The target is argininosuccinate lyase from Rhodobacterales, possibly a single domain of it.

Target sequence: MKATLRLTLATLALAATTLQAAAYDRTVRIHNDTGLTLVRFQSTNSGAKRWGSDVMGASTLPTGGAMKLHFDNAEGYCEFDFKAVFSDGTVLQKARVNVCETGDYYYTE

Starting nanobody, numbered sequentially along the chain: QVQLQESGGGLVQAGGSLRLSCAASGRTSSINAMGWFRQAPGKEREFVATIDWDDGATYYTDSVKGRFTISRDNAKNTVYLQMNSLKPDDTAVYYCAAINSQRYNWKNPSDYDYWGQGTQVTVSS

Backbone model:
Amino acid sequence: MKATLRLTLATLALAATTLQAAAYDRTVRIHNDTGLTLVRFQSTNSGAKRWGSDVMGASTLPTGGAMKLHFDNAEGYCEFDFKAVFSDGTVLQKARVNVCETGDYYYTE
Amino acid sequence: QVQLQESGGGLVQAGGSLRLSCAASGRTSSINAMGWFRQAPGKEREFVATIDWDDGATYYTDSVKGRFTISRDNAKNTVYLQMNSLKPDDTAVYYCAAINSQRYNWKNPSDYDYWGQGTQVTVSS
């Protein structure tokens, strides 16, 4: 709510340059608000047949945390599928996230 | 609609090996994971192993780690459970199961959408 409005106002304050940069900057802040620890995260462009590599490795994202991920690619894809695995074995998949238009993505309970 | 058919169960001596197979048919393109559960007499159905259908990641219950190997052949829509160093405590009906949901916990039998009929594995001393 306030964070999204402030993000919108910040982008409005820099509209001519920030919107251009955001269109080329495929950066999404992933928030873990689930009560669980995020232990694997994979993505792929939505047209692909296979998931990309897990970006977490030995790292984890505890509940209340956030991480910034970059989805830059030579092909210019904006739509990505997300796959998140949590410490209790929960798997959440979401198709067709537009990372060119999404600054913050929230995993919630 | 997905149908699962197990095979490969039987009687084996302790220390021996068996390989279970489970072939999936029907609308298999939506499968996200396949795995094995087992149920011994007087016990609840227990998670054994699961393989992610896309990236091949494998998960095992602790009591079978190092002895059992789950694998897949996506072209045949078949999952395998290679069971080595079998113990009498491994005696159970083994069930193949599959998930087509986008949200699930692979340890939880209620999150598996399709189930096979089960195949008996009996390990004698």

The structures and effects described here are computed predictions, unverified by measurement.

The first design makes two substitutions in the starting binder, our initial reference: D52->W in CDR2 and W106->R in CDR3. D52 forms a salt bridge with target K83, and W106 rests against target V85, G89 and V91. This form is predicted to perform far worse than the reference. The model cannot place it reliably. Losing the charge pair or putting a charge on a nonpolar patch could each be responsible.

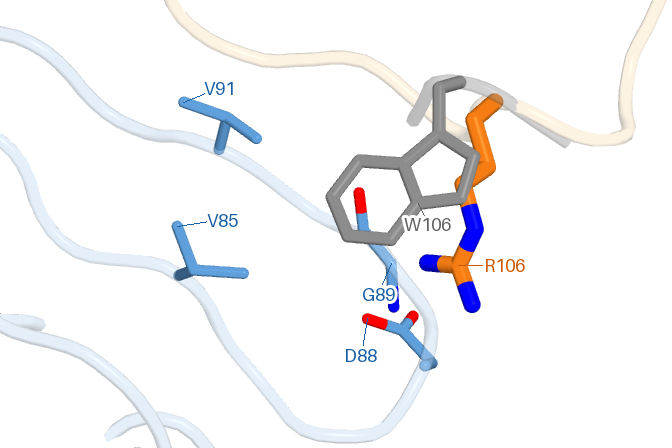
W106->R overlaid on the reference pose near target V85, G89 and V91, with the old side chain gray, the new one orange and target residues blue. Only one of the repeated predictions is pictured each time, with dashes for its possible hydrogen bonds; the text counts only contacts that most of the models share.

Next come Y104->F and N105->G in CDR3. Y104 lies against target V91 and pairs with its backbone, while N105 hydrogen-bonds to the backbone of target D88 and contacts G89 and T90. The variant looks like a much worse binder in the prediction. No dependable pose emerges. Both substitutions remove polar groups, and glycine may also loosen the loop.

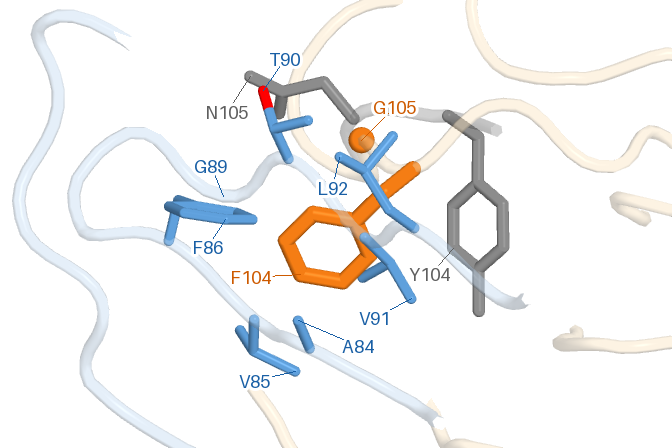
Y104->F and N105->G overlaid on the reference pose beside target G89, T90 and V91.

D55->F in CDR2 is paired with K107->R in CDR3. D55 makes a salt bridge with target R40 and a hydrogen bond with Q42, whereas K107 only grazes target D88. The computed binding call is a large loss. The pose is uncertain, but phenylalanine cannot reproduce either interaction of D55, making it the likelier cause.

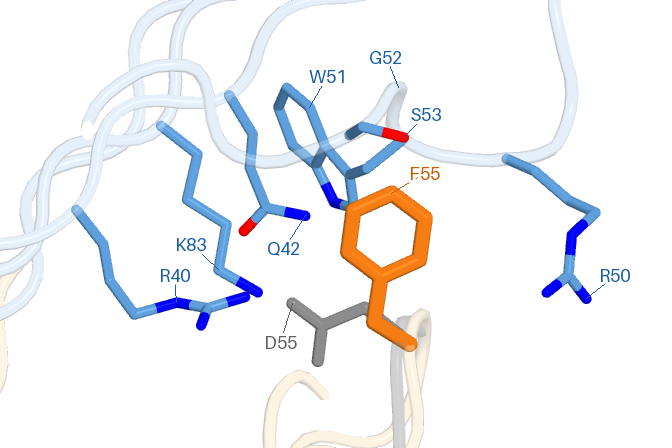
D55->F overlaid on the reference pose near target R40 and Q42.

The next design combines Y59->D, at a CDR2 residue that brushes target R40, with Y104->V, at the tyrosine against target V91. With these in place, predicted binding falls sharply. The binder has no settled position. Two aromatic rings go at once, so their effects cannot be separated.

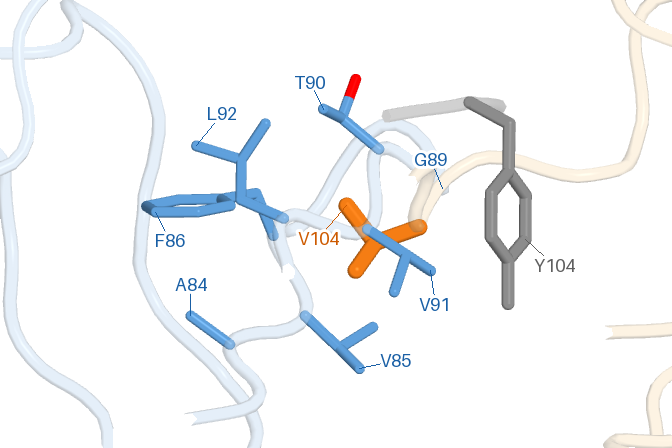
Y104->V overlaid on the reference pose near target T90, V91 and L92.

Y104->F is now made alone, keeping the ring that meets target V91. This form is expected to perform far worse than the reference. It cannot be positioned with confidence. Only the hydroxyl is gone, which suggests that this group matters, although the tyrosine's contacts do not show why.

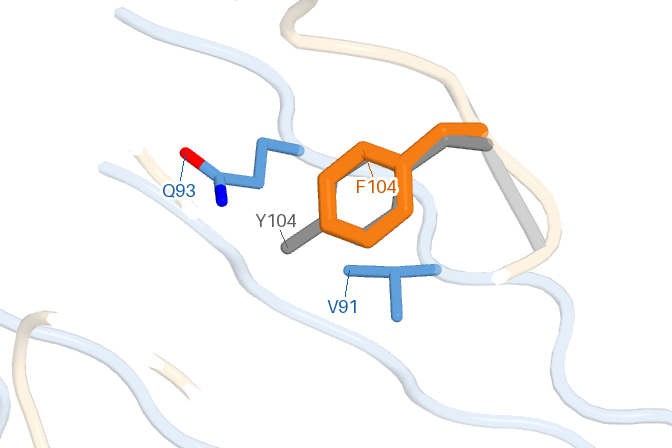
Y104->F beside target V91 and Q93.

N105->Q lengthens the side chain that sits by target D88, G89 and T90. The modelled variant looks like a much weaker binder. Its placement is again unreliable. Glutamine offers the same amide one carbon farther out, so the site probably depends on reach as well as chemistry.

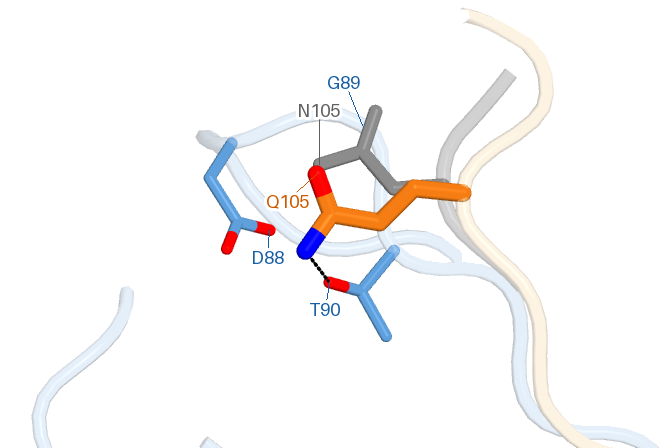
N105->Q beside target D88, G89 and T90.

A57->V alters a CDR2 residue at the fringe of target R40, and W106->I replaces the large ring over target V85, G89 and V91. The predicted call is a large gain, and this design becomes the reference. V57 still only skims R40. I106 lies against G89 and pairs with its backbone, while binder N105 gains hydrogen bonds to target D88 and T90. A smaller residue at 106 may let the loop settle closer, though a contribution from V57 cannot be excluded.

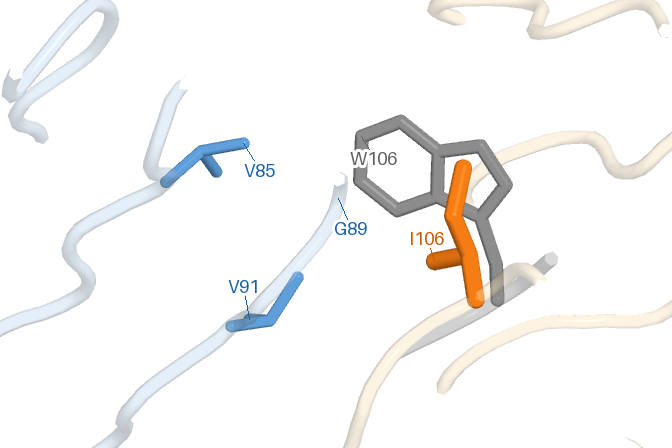
W106->I beside target V85, G89 and V91.

Y104->F is tried on this new reference, where the tyrosine still pairs with and rests against target V91. Computed binding drops steeply. No trustworthy pose is found, so the new contacts nearby apparently cannot compensate for the hydroxyl.

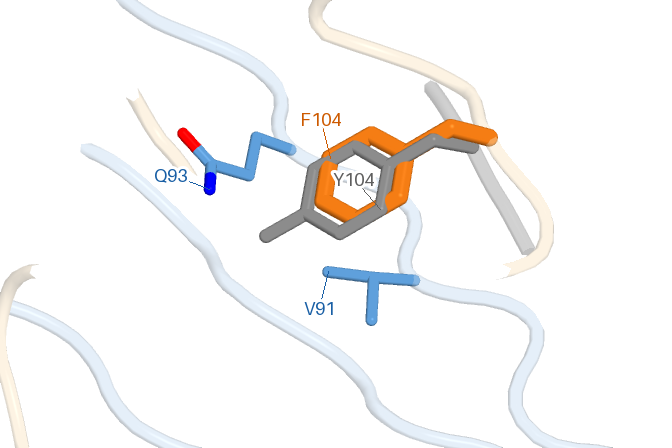
Y104->F near target V91 and Q93.

I106->F restores an aromatic ring at the residue that lies against target G89 and bonds to its backbone. This form is predicted to outperform the reference and replaces it. F106 keeps those interactions, although binder N105 loses its hydrogen bond to target T90. The contacts do not explain the gain. Perhaps a flat ring, smaller than tryptophan's, suits the surface exposed by a glycine.

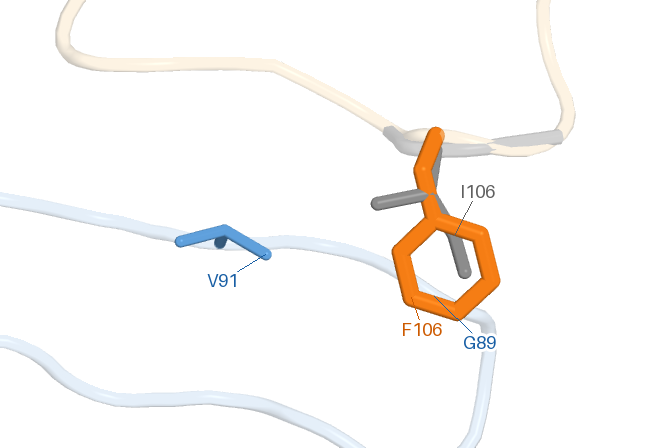
I106->F beside target G89 and V91.

R103->F and F106->D both change CDR3. R103 contacts target L92 and, in this reference, forms a salt bridge with target E109, while F106 covers target G89. The variant looks like a far poorer binder in the model. Its pose is unresolved. Losing the salt bridge could hurt, as could placing a carboxylate on a nonpolar patch near the acidic target D88.

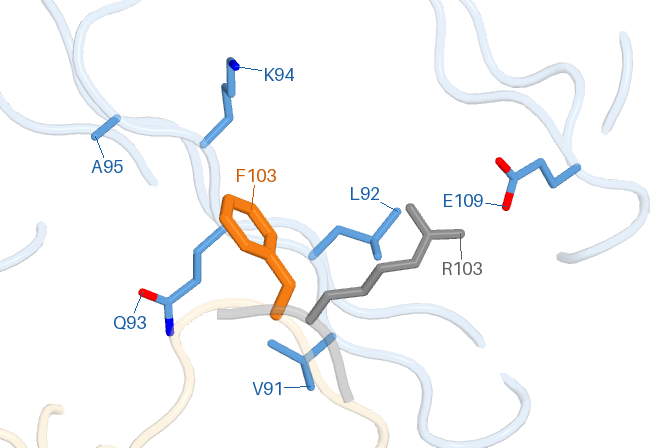
R103->F overlaid on the reference pose near target L92 and E109.

D54->R changes a CDR2 residue resting on target W51, and Q102->P changes a CDR3 residue that contacts target Q93 and pairs with its backbone. The computed call is essentially no change, so neither is carried forward. R54 lies against target K49 and W51, hydrogen-bonds to the backbones of A48 and K49, and forms a salt bridge with D81. P102 keeps the backbone pairing, presumably through its carbonyl. Binder D55 trades its salt bridge with target R40 for one with K83 and now touches W51. These gains and losses may cancel.

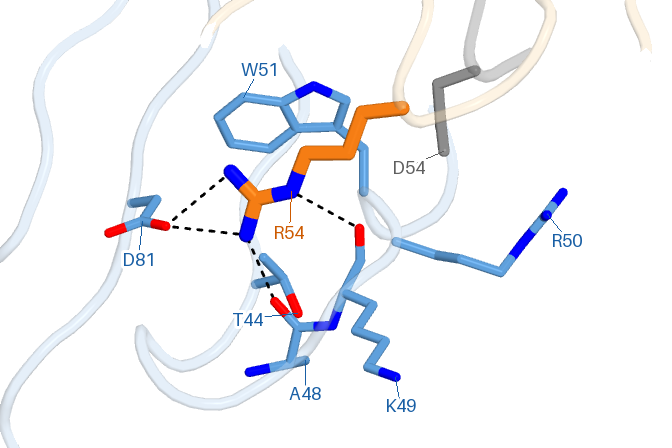
D54->R among target A48, K49, W51 and D81.

D54->R, at the contact with target W51, is next combined with Y59->L, whose tyrosine lightly touches target R40 and V85. With this pair in place, predicted binding falls a long way. R54 makes the same contacts as before, L59 has no lasting contact, and binder D55 again touches target W51 and loses R40, this time without gaining K83. The comparison points toward Y59->L, though the absence of P102 is also a difference.

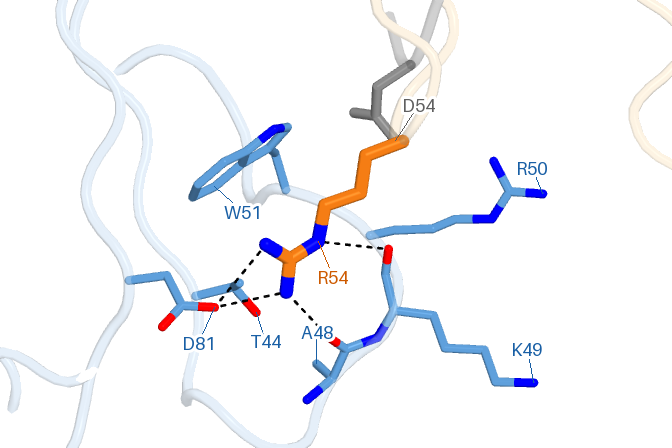
D54->R near target K49, W51 and D81.

D54->Y and F106->L replace the residues against target W51 and G89, respectively. This form is expected to do far worse than the reference. Y54 only grazes target K49 and W51, while L106 keeps the contact and backbone bond with G89. Binder D55 switches from target R40 to K83, but that also happened with D54->R and Q102->P at no net cost. Weaker contact with W51 or loss of the ring at 106 may matter more.

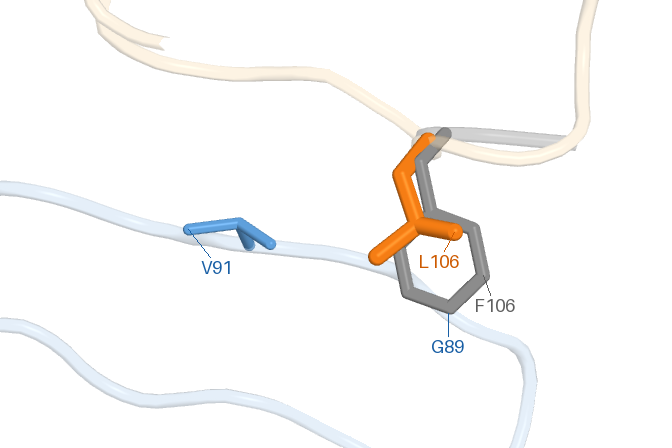
F106->L beside target G89 and V91.

R103->W and Y104->A change neighbors that engage target L92 and E109, and target V91, respectively. The variant looks, by prediction, like a much worse binder. The model finds no convincing arrangement. Losing the tyrosine could be sufficient, so this says little about tryptophan at 103.

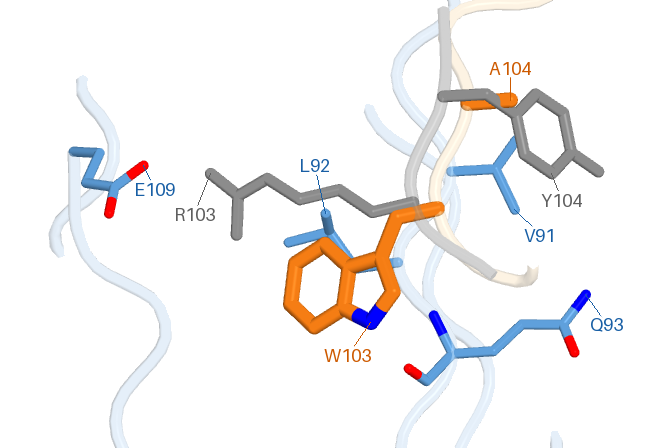
R103->W and Y104->A overlaid on the reference pose near target V91, L92 and E109.

Y104->F, at the contact with target V91, is now tested alongside the inherited F106. The predicted call is a heavy loss. This time the pose holds: F104 keeps both interactions with V91, and binder D55 gains a salt bridge with target K83. These contacts do not account for the loss, which again implicates the hydroxyl.

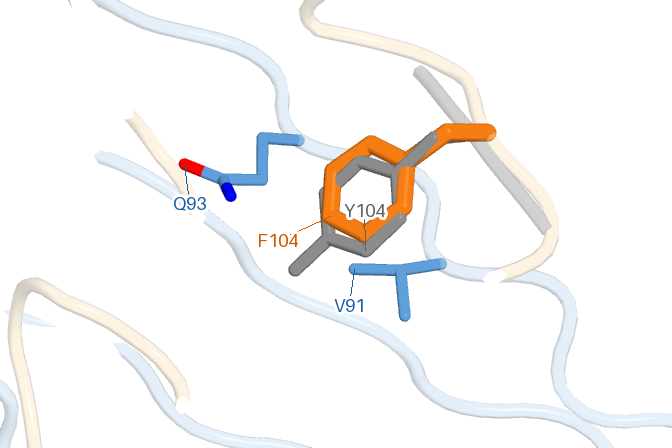
Y104->F with target V91 and Q93.

Y104->V alone puts a short, branched side chain where the ring meets target V91. Modelled binding declines greatly. The pose is doubtful, suggesting that a nonpolar side chain is not enough here.

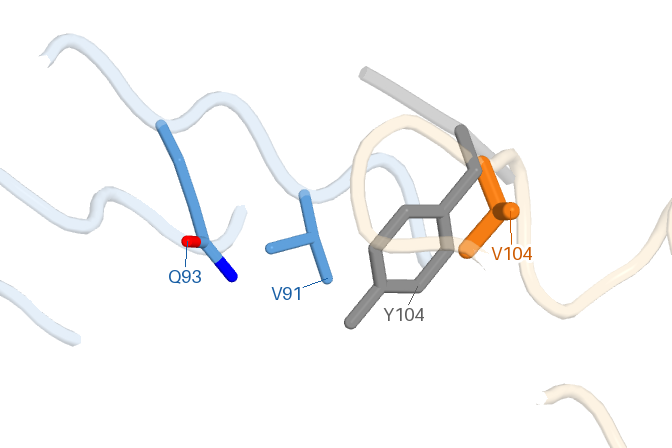
Y104->V beside target V91 and Q93.

D55->N neutralizes the partner of target R40 and Q42, while Y104->G removes the side chain against target V91. This form is predicted to fare far worse than the reference. It has no reliable placement. Asparagine cannot form a salt bridge, but the missing tyrosine alone might explain the result.

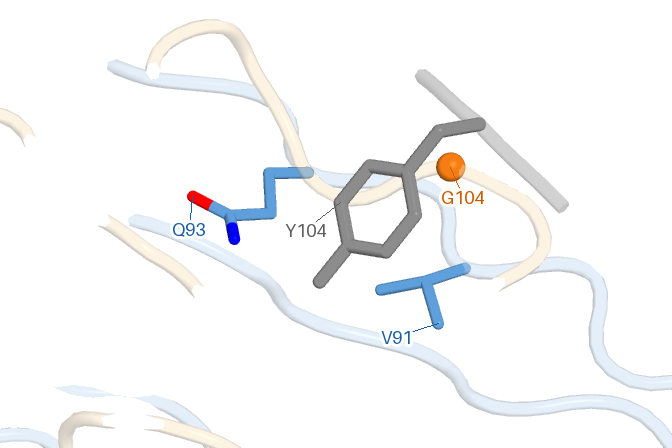
Y104->G overlaid on the reference pose near target V91 and Q93.

A33->F enlarges a CDR1 residue with no sustained target contact, and K107->R changes the residue that brushes target D88. The variant looks like a better binder in the prediction and becomes the reference. F33 reaches target V91, while R107 remains marginal at D88. Binder Q102 and Y104 gain hydrogen bonds to target Q93, and N105 regains its bond to target T90. The added ring may fill space beside V91 and steady CDR3, though neither substitution is tested alone.

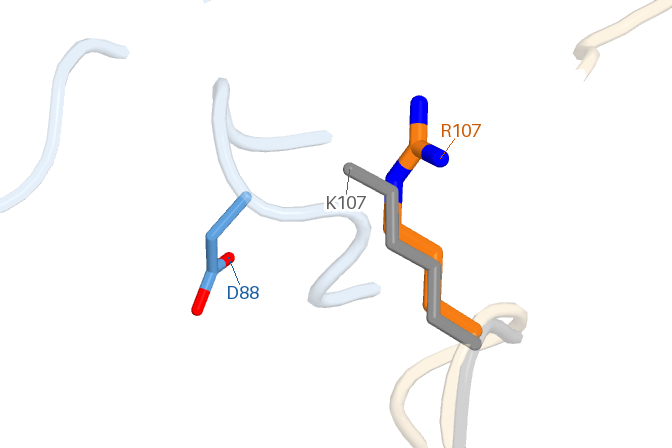
K107->R beside target D88.

This design is the best overall, with a confidently modelled interface and far better predicted binding than the start. It carries A33->F, A57->V, W106->F and K107->R.

Final sequence: QVQLQESGGGLVQAGGSLRLSCAASGRTSSINFMGWFRQAPGKEREFVATIDWDDGVTYYTDSVKGRFTISRDNAKNTVYLQMNSLKPDDTAVYYCAAINSQRYNFRNPSDYDYWGQGTQVTVSS

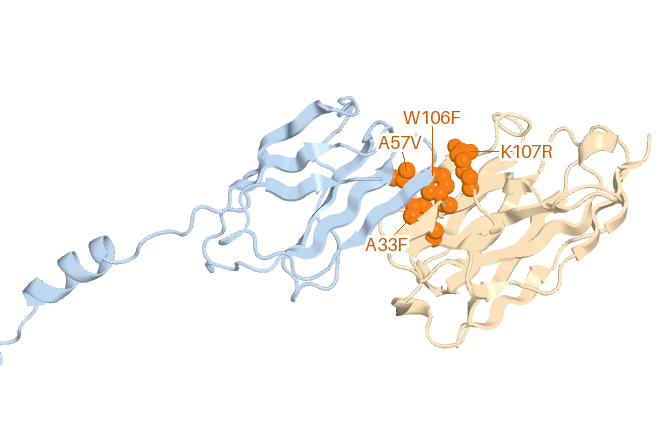
The final complex, with the target pale blue, the binder pale orange and side chains that differ from the start as orange spheres.

For this target, the predictions favor a CDR3 that runs along target residues 88 to 93, with binder positions 102, 104 and 106 pairing with the backbones of Q93, V91 and G89. Position 104 wants tyrosine, hydroxyl included, and 105 wants the short amide of asparagine. At 106, phenylalanine is preferred over isoleucine. Phenylalanine at 33 adds nonpolar contact with target V91, although its benefit, like those of V57 and R107, is seen only in combination.

In CDR2, the predictions favor keeping acidic D52 and D55 opposite target K83 and R40, with D54 against target W51. They also support retaining binder Y59 and R103, the latter against target L92, though all this evidence comes from paired substitutions. The clearest things to avoid are replacing Y104 and lengthening N105, and designs with a charge at 106 also fare poorly. Extra contacts alone, as R54 shows, need not improve predicted binding.